# Antibody swaps against a lichenan-specific phosphotransferase IIB component

The target is the lichenan-specific phosphotransferase enzyme IIB component from Bacillota.

Target sequence: MKILLVCSGGMSTSIVVKAVEKKAAELKEDIYVEAVSTTQFEDRVKDFDVVLIAPQVKHRKQYFDEIASKYEVPTGLIEPQAYGPFGGEKIIQQAKKLLKGV

Starting antibody Fv, numbered sequentially along each chain: VH: QVQLVQSGAEVKKPGSSVKVSCKASGGTIRSRAVGWVRQAPGQGLEWVGSVLAALGETNYARKFQGRVTITADKSSNIAYMELTSLRFEDTAVYYCARLGPVEDSDGNLYNSYGLGVWGQGTTVTVSS VL: QSALTQPPSASGSPGQSVTISCTGTYNDVEDFNYVSWYQQHAGKVPKLMIFEVNKRPSGVPDRFSGSKSGNTASLTVSGLQAEDEADYYCSSYSRSTETYVFGGGTKLTVL

The predicted pose of the binder on its target:
């Protein structure tokens, strides 16, 4: 599963990516996660299975939804409570639910 | 416009195997499940199973477990259904179809379990 | 085992309304939020007419409508036309068995 995280950047992004990677390793699941900025999003989305939107950029959700829909990639907004060092499992489960149409 | 194009008709002997392909164009099967539905002559629609390539997950109807393998190649955008130990009762048209998304008349997209895009069907005939 | 029960046939005259039922064996109302209806003309590929109980895909006439009550979903075809003569299948996703299921089908005859 390839997860594209769209975010504003900074230290919290690295923490979230590492939390997802750590949980994926613990679950022994083949999960790839990459973080991009708003300006990089359109060029990257077609190569991913699911888009997760950081809470810091929630005001741009309509824009991300419109771009992702061109490539039929599902999108979801990450809850602020899951966007941190302990949110890896919640993020992975949210991605799985989006791929299953829920 | 998403289209699903299936491989051609096949005639098989009992006890053999068949592998039907389903190629998507104008859309993806990467992040959407591809389902397989069959219809025997004069009969209704029957669910065979599905694959969700992004998760490597398959789901098979109980009737077909042990005889069916459903796969997807993300790089080529092709799904496959292989049915083994063929019987006369396996004579049917086999359809691939993609589960969601579905666009309504207002242009809204919905993630749903609706089969909005169908392949043309592949006739498999099992005869001696 | 979940089977969706449909009447084997239905009929109506041009301009009338016909309703086709689809009854599940489960009491889980959530399973019936994902009911779809398919139209199949003889020798043709099935076509999605209704999804999520009552939503129409782009290009489906508004004379096709869907509803549900409890574990029964309904397809209503109003202003019946000759081209509506076809087989109609309901389907649902069963959460309890994690399977996609079809009803047995209803042959709609336009008199």
């Amino acid at each position: 599963m390839k997860i594209l995280l769209v975010c504003s950047g900074g230290m919290s992004t690295s923490i979230v990516v590492k939390a997802v990677e750590k949980k994926a390793a613990e679950l022994k699941e083949d999960i790839y996660v990459e973080a991009v900025s708003t300006t990089q999003f359109e060029d990257r989305v077609k190569d991913f299975d699911v888009v997760l939107i950081a809470p810091q950029v929630k005001h741009r959700k309509q824009y991300f939804d419109e771009i992702a829909s061109k490539y039929e990639v599902p999108t979801g907004l990450i809850e602020p409570q899951a966007y941190g060092p302990f949110g890896g499992e919640k993020i992975i489960q949210q991605a799985k639910k989006l791929l299953k149409g829920v | 416009q998403v289209q699903l194009v299936q491989s051609g008709a096949e005639v098989k002997k009992p006890g053999s195997s068949v592998k039907v392909s389903c190629k998507a164009s104008g859309g993806t099967i990467r992040s959407r499940a591809v389902g397989w539905v069959r219809q025997a002559p004069g009969q209704g629609l029957e669910w065979v199973g599905s694959v969700l390539a992004a998760l490597g997950e398959t789901n098979y109807a109980r009737k077909f477990q042990g005889r069916v393998t459903i796969t997807a190649d993300k790089s080529s955008n092709i799904a496959y259904m292989e049915l083994t130990s063929l019987r006369f009762e396996d004579t049917a048209v086999y359809y691939c179809a993609r589960l969601g998304p579905v666009e309504d008349s207002d242009g809204n997209l919905y993630n749903s379990y609706g089969l909005g895009v169908w392949g043309q069907g592949t006739t498999v005939t099992v005869s001696s | 085992q979940s089977a969706l029960t449909q009447p084997p046939s239905a009929s109506g005259s041009p301009g009338q309304s016909v309703t086709i039922s689809c009854t599940g064996t489960y009491n889980d109302v959530e399973d019936f939020n994902y009911v779809s209806w398919y139209q199949q003309h003889a020798g043709k590929v099935p076509k999605l007419m209704i999804f999520e109980v009552n939503k129409r895909p782009s290009g489906v006439p508004d004379r096709f409508s869907g509803s549900k009550s409890g574990n029964t979903a309904s397809l209503t075809v109003s202003g019946l036309q000759a081209e509506d003569e076809a087989d109609y299948y309901c389907s649902s996703y069963s959460r309890s068995t994690e399977t996609y299921v079809f009803g047995g089908g209803t042959k709609l005859t336009v008199l």

Every structure and effect described here comes from computer prediction rather than measurement.

## Step 1: heavy-chain A54N

Heavy-chain A54 sits against target D49 and L99 and shares a backbone hydrogen bond with M1. What does asparagine do here?

Result: Predicted affinity is lower, and the starting antibody remains the working design. The complex has no reliable placement; perhaps the larger side chain crowds this close approach.

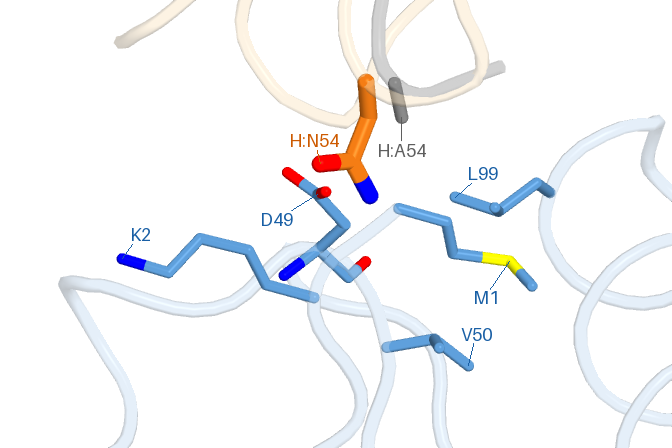
Heavy-chain A54N overlaid on the earlier pose near target M1, D49 and L99, with the old side chain gray, the new orange and the target blue. Dashes in these pictures mark polar contacts in a single prediction; the text goes by what most predictions agree on, which may be fewer bonds.

## Step 2: heavy-chain A54Y

How does tyrosine fare in that same spot beside target D49 and L99?

Result: This swap is also predicted to weaken binding. The pose is again uncertain, consistent with limited room.

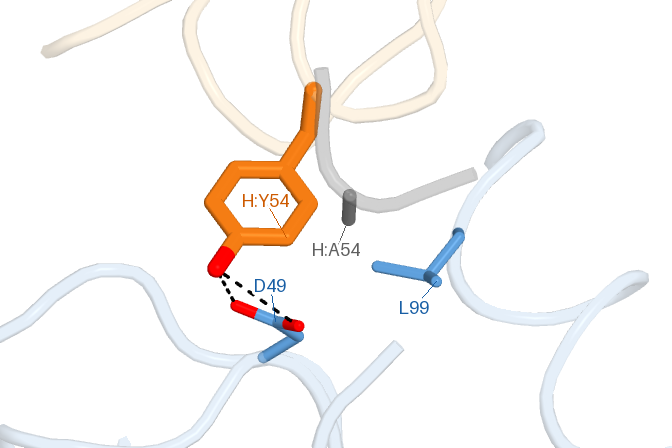
Heavy-chain A54Y with target D49 and L99.

## Step 3: heavy-chain R32K

Heavy-chain R32 hydrogen-bonds to the backbone of target E72. Can lysine stand in?

Result: Predicted affinity drops. No dependable pose emerges, so the cause is unclear, though the retained charge evidently does not suffice in this setting.

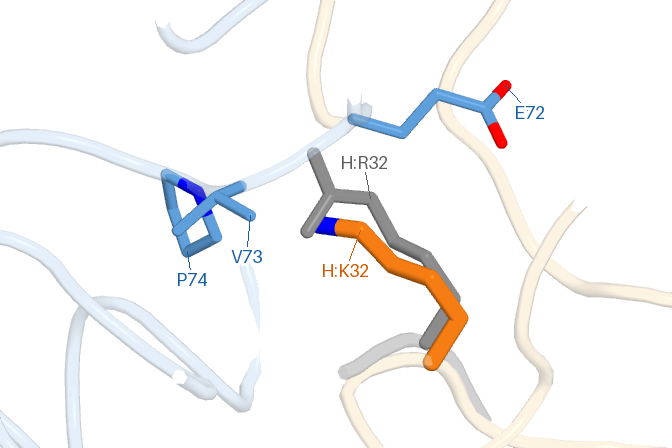
Heavy-chain R32K with target E72, V73 and P74.

## Step 4: heavy-chain Y113V

Heavy-chain Y113 only grazes target K100 and V102. What happens with valine?

Result: The swap is predicted to strengthen binding greatly and enters the working design. V113 rests on target G101, while light-chain Y34 and E98 settle against target V102 and K100, respectively. Removing the ring probably lets the target's tail come closer, although light-chain R95 now nears the like-charged target K97.

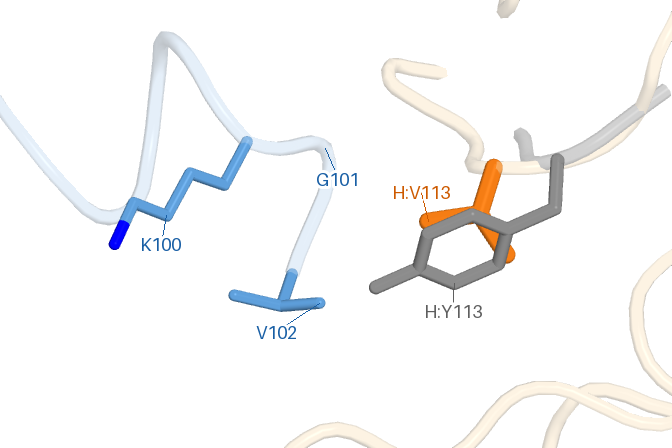
Heavy-chain Y113V with target K100, G101 and V102.

## Step 5: heavy-chain L55F

Heavy-chain L55 touches target M1, K96 and L99. How does phenylalanine compare?

Result: Predicted affinity falls, so leucine stays. The ring reaches target E29 and I31 but leaves L99, and heavy-chain S31 trades its bond to target E72 for one to D49. The extra bulk may shift the neighboring loops.

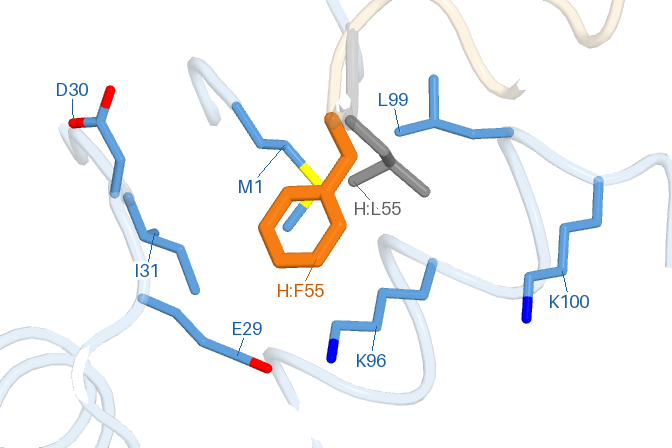
Heavy-chain L55F with target M1, E29, I31, K96 and L99.

## Step 6: heavy-chain G27W, A54N, N111W; light-chain E98L

Heavy-chain G27 skims target E72, A54 adjoins M1, D49 and L99, and N111 hydrogen-bonds to the L98 backbone. Light-chain E98 salt-bridges target K100. What follows from replacing all four?

Result: Predicted affinity is far lower, with no trustworthy pose. A54N is already unfavorable alone, but added bulk and the removed charge could also contribute.

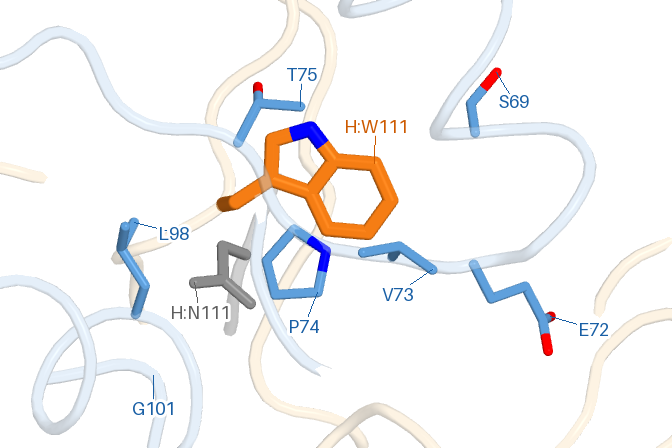
Heavy-chain N111W with target P74, T75, L98 and G101.

## Step 7: heavy-chain R30K

Heavy-chain R30 salt-bridges target D49, touches D47, and hydrogen-bonds to the K46 and F48 backbones. What changes with lysine?

Result: Predicted affinity is essentially unchanged, and arginine stays. K30 keeps only the salt bridge, suggesting that charge matters more than the other contacts.

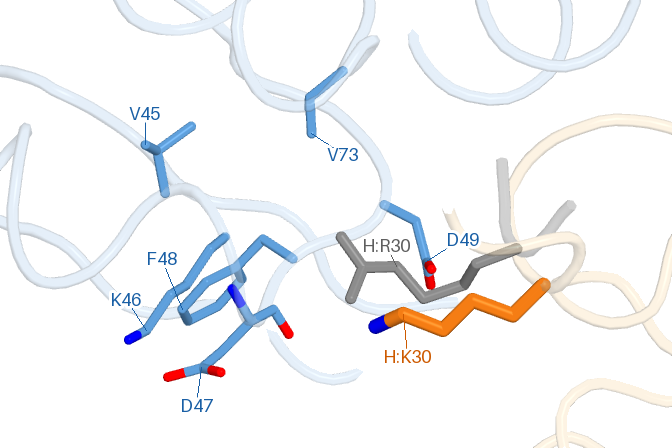
Heavy-chain R30K with target K46, D47, F48 and D49.

## Step 8: heavy-chain R32D

Heavy-chain R32 bonds to the target E72 backbone and now leans on P74. What does reversing its charge do?

Result: It is predicted to weaken binding sharply. The pose is unresolved, but aspartate cannot donate that hydrogen bond and would likely repel E72.

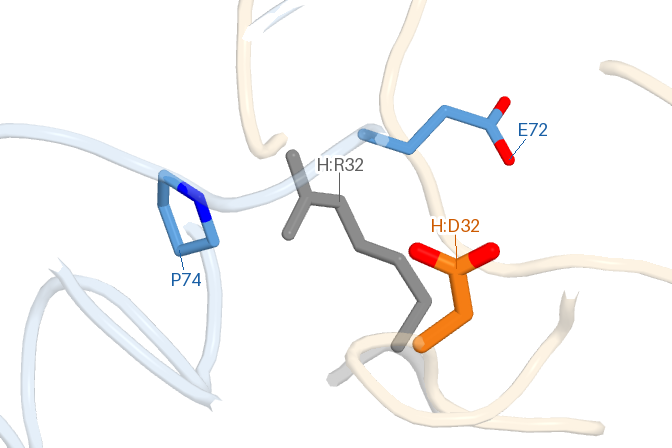
Heavy-chain R32D overlaid on the earlier pose near target E72 and P74.

## Step 9: heavy-chain R30A, R32V, N111Q

These heavy-chain positions hold target D49, E72 and L98, respectively, through a salt bridge and hydrogen bonds. How do the replacements fare together?

Result: Predicted affinity plunges, and the placement is uncertain. Losing two positive charges beside acidic target residues is a plausible cause, though no swap is isolated.

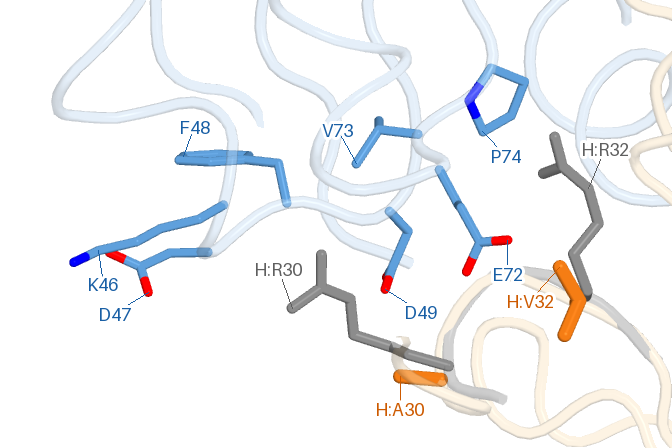
Heavy-chain R30A and R32V overlaid on the earlier pose near target D49, E72 and P74.

## Step 10: heavy-chain S31N, P101L, Y110R

Heavy-chain S31 touches target D49 and bonds to the E72 backbone, P101 brushes E72, and Y110 has no consistent contact. What does this trio of swaps do?

Result: Predicted affinity is much higher, and all three join the working design. N31 hydrogen-bonds to both the D49 and E72 backbones, L101 lies against E72, and R110 stays unengaged. Bridging two target loops and adding packing may outweigh the backbone bonds lost at heavy-chain T28 and A54, but the credit is shared.

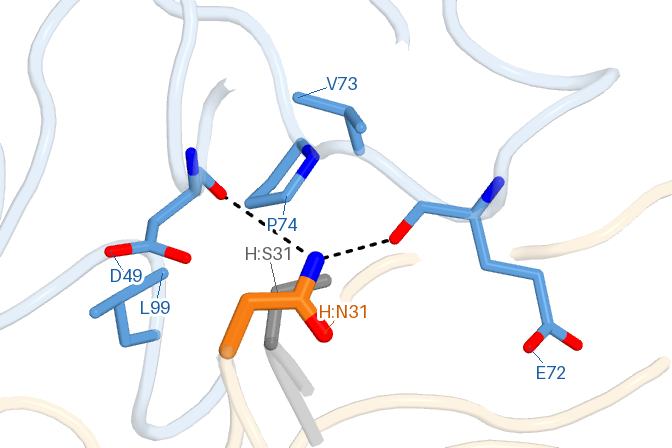
Heavy-chain S31N with target D49 and E72.

## Step 11: heavy-chain A54S, G100R, N111L; light-chain Y34L

Heavy-chain A54 touches target M1, G100 skims L99 through G101, and N111 bonds to L98 and touches G101. Light-chain Y34 grazes target V102. What is the combined effect?

Result: The set is predicted to weaken binding and is dropped. S54 and L111 make backbone bonds to M1 and L98, but R100 finds no partner, and heavy-chain A33 loses its backbone bond to target L99. The bulky arginine may disturb the loop.

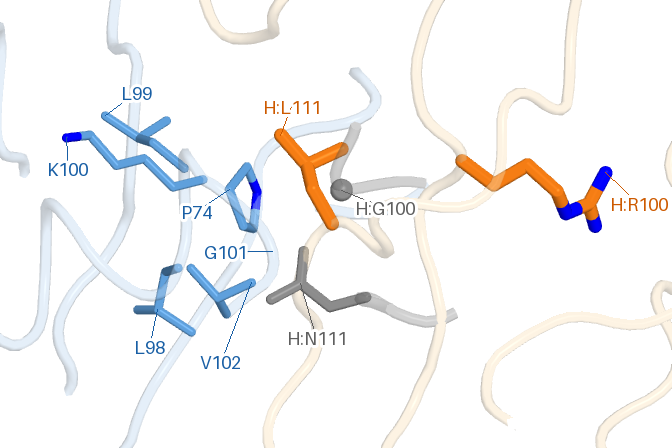
Heavy-chain N111L and G100R with target L98 through V102.

## Step 12: light-chain R95K

Light-chain R95 now has no lasting contact with the target. Does lysine make a difference?

Result: Predicted affinity holds level, so the working design stands. K95 touches target V102, apparently adding little.

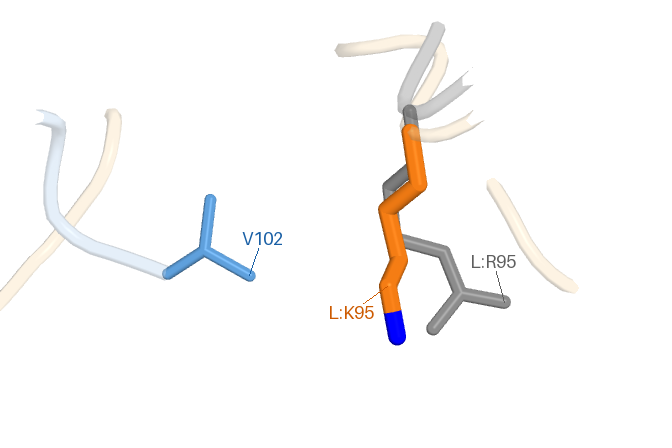
Light-chain R95K with target V102.

## Step 13: heavy-chain R32K, G114A; light-chain E98D

Heavy-chain R32 engages target E72 and P74, G114 has no regular partner, and light-chain E98 pairs with target K100. What do these conservative swaps bring?

Result: There is little change in predicted affinity, and none is adopted. K32 keeps the E72 bond, D98 keeps the salt bridge, and A114 stays free. The contrast with step 3 suggests that lysine's effect depends on its surroundings.

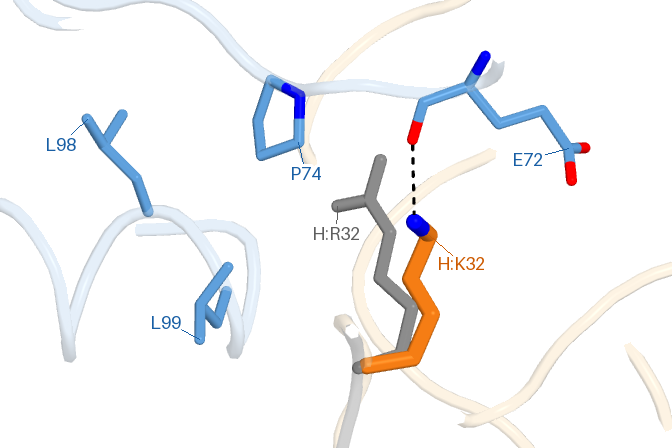
Heavy-chain R32K with target E72 and P74.

## Step 14: heavy-chain G27A, L99F, L101V, S112D

Heavy-chain G27 is unengaged, L99 grazes target L99 and K100, L101 touches E72, and S112 shares a backbone bond with G101. How does the antibody respond?

Result: Predicted affinity is far lower. Without a credible pose, contacts cannot explain the loss.

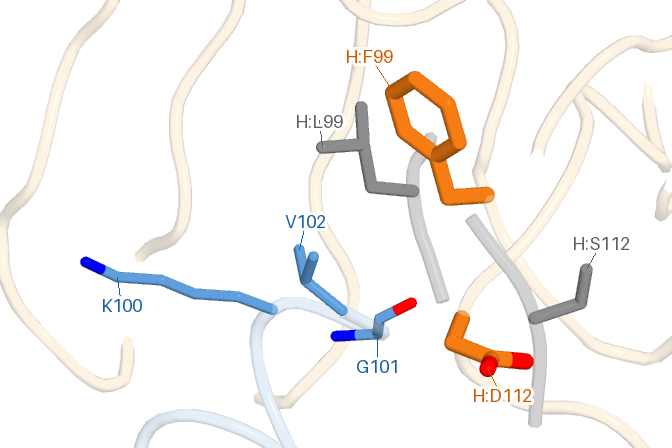
Heavy-chain S112D and L99F with target K100, G101 and V102.

## Step 15: heavy-chain L52R, L101H, V113I

Heavy-chain L52 lies against target K96, L99 and K100, L101 against E72, and V113 against G101. What comes of changing all three?

Result: Together they are predicted to weaken binding severely. R52 bonds to the target L99 backbone but brings positive charge beside K100. H101 still touches E72, while I113 loses G101. Repulsion and crowding may both contribute.

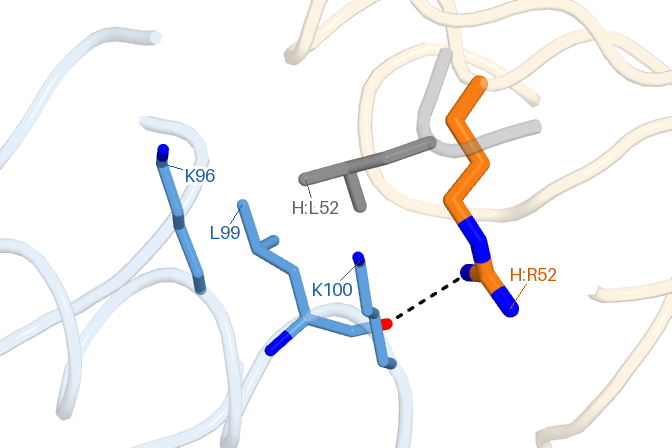
Heavy-chain L52R with target K96, L99 and K100.

## Step 16: heavy-chain R32K, E103F, G116A; light-chain R95K

Heavy-chain R32 contacts target E72 and P74, while the other three positions have no stable partners. How does this combination fare?

Result: Predicted affinity is higher, and all four enter the working design. K32 bonds to and rests on E72, F103 meets target D65, light-chain K95 touches V102, and A116 stays free. Replacing a negative charge near D65 with a packing surface may help, though E103F is never tested alone.

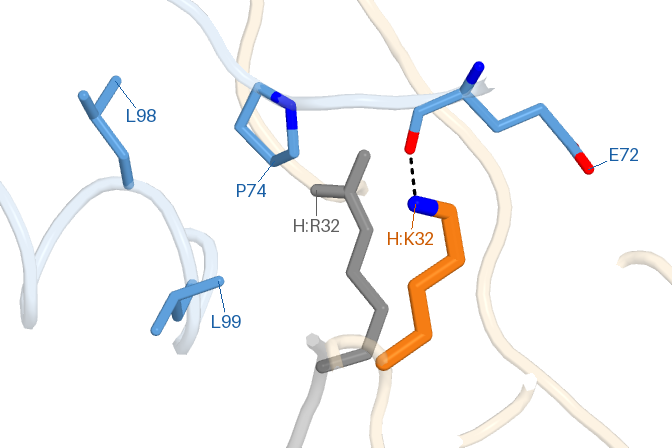
Heavy-chain R32K with target E72, P74, L98 and L99.

## Step 17: heavy-chain N31Q, L101K; light-chain E98I

Heavy-chain N31 bridges target D49 and E72, L101 covers E72 and P74, and light-chain E98 salt-bridges K100. What do these swaps do?

Result: Predicted affinity falls steeply, and the set is discarded. Q31 bonds to target F48 instead, K101 only brushes V73, and I98 cannot pair with K100. Heavy-chain K32 also loses its E72 bond, so several anchors seem to give way together.

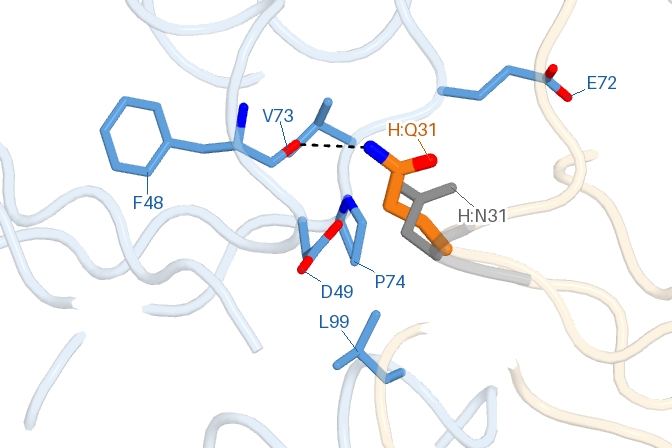
Heavy-chain N31Q with target F48, D49, E72 and L99.

## The overall design

The best design comes from step 16, with a confidently modelled interface and far higher predicted affinity than the start. It carries heavy-chain S31N, R32K, P101L, E103F, Y110R, Y113V and G116A, plus light-chain R95K.

Final sequence: VH: QVQLVQSGAEVKKPGSSVKVSCKASGGTIRNKAVGWVRQAPGQGLEWVGSVLAALGETNYARKFQGRVTITADKSSNIAYMELTSLRFEDTAVYYCARLGLVFDSDGNLRNSVGLAVWGQGTTVTVSS VL: QSALTQPPSASGSPGQSVTISCTGTYNDVEDFNYVSWYQQHAGKVPKLMIFEVNKRPSGVPDRFSGSKSGNTASLTVSGLQAEDEADYYCSSYSKSTETYVFGGGTKLTVL

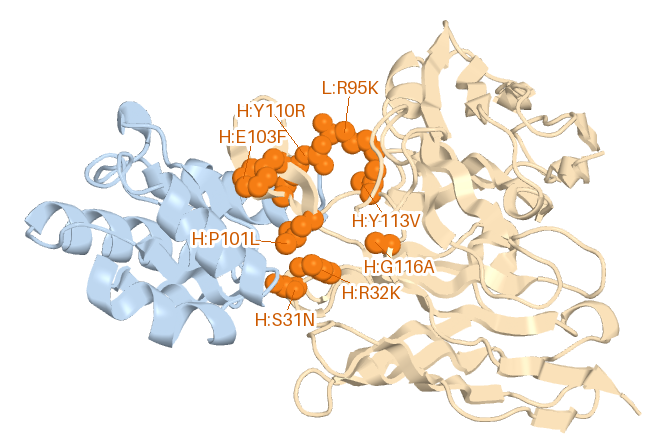
The final complex, with the target pale blue, the antibody pale orange and changed side chains as orange spheres.

## What this target wants

Around target D49 and E72, the predictions favor positive charges and hydrogen-bond donors: arginine or lysine at heavy-chain 30, asparagine at 31, a basic residue at 32, and R98 pairing with E72. The favored design adds heavy-chain L101 against target E72 and P74, and F103 against D65.

Near target M1 and L99, they favor a small alanine at heavy-chain 54, flanked by leucines at 52 and 55. Heavy-chain E57 and light-chain E98 supply acidic partners for target K100. Heavy-chain residues 107 to 111 hydrogen-bond to target K61, T75 and the tail from L98 to G101, where a compact valine at heavy-chain 113 appears to leave room.

The predictions disfavor larger side chains at heavy-chain 54 and 55, tyrosine at 113 and aspartate at 32. Less certainly, since the evidence comes from combined swaps, they disfavor arginine at heavy-chain 52 and removing the charge at light-chain 98.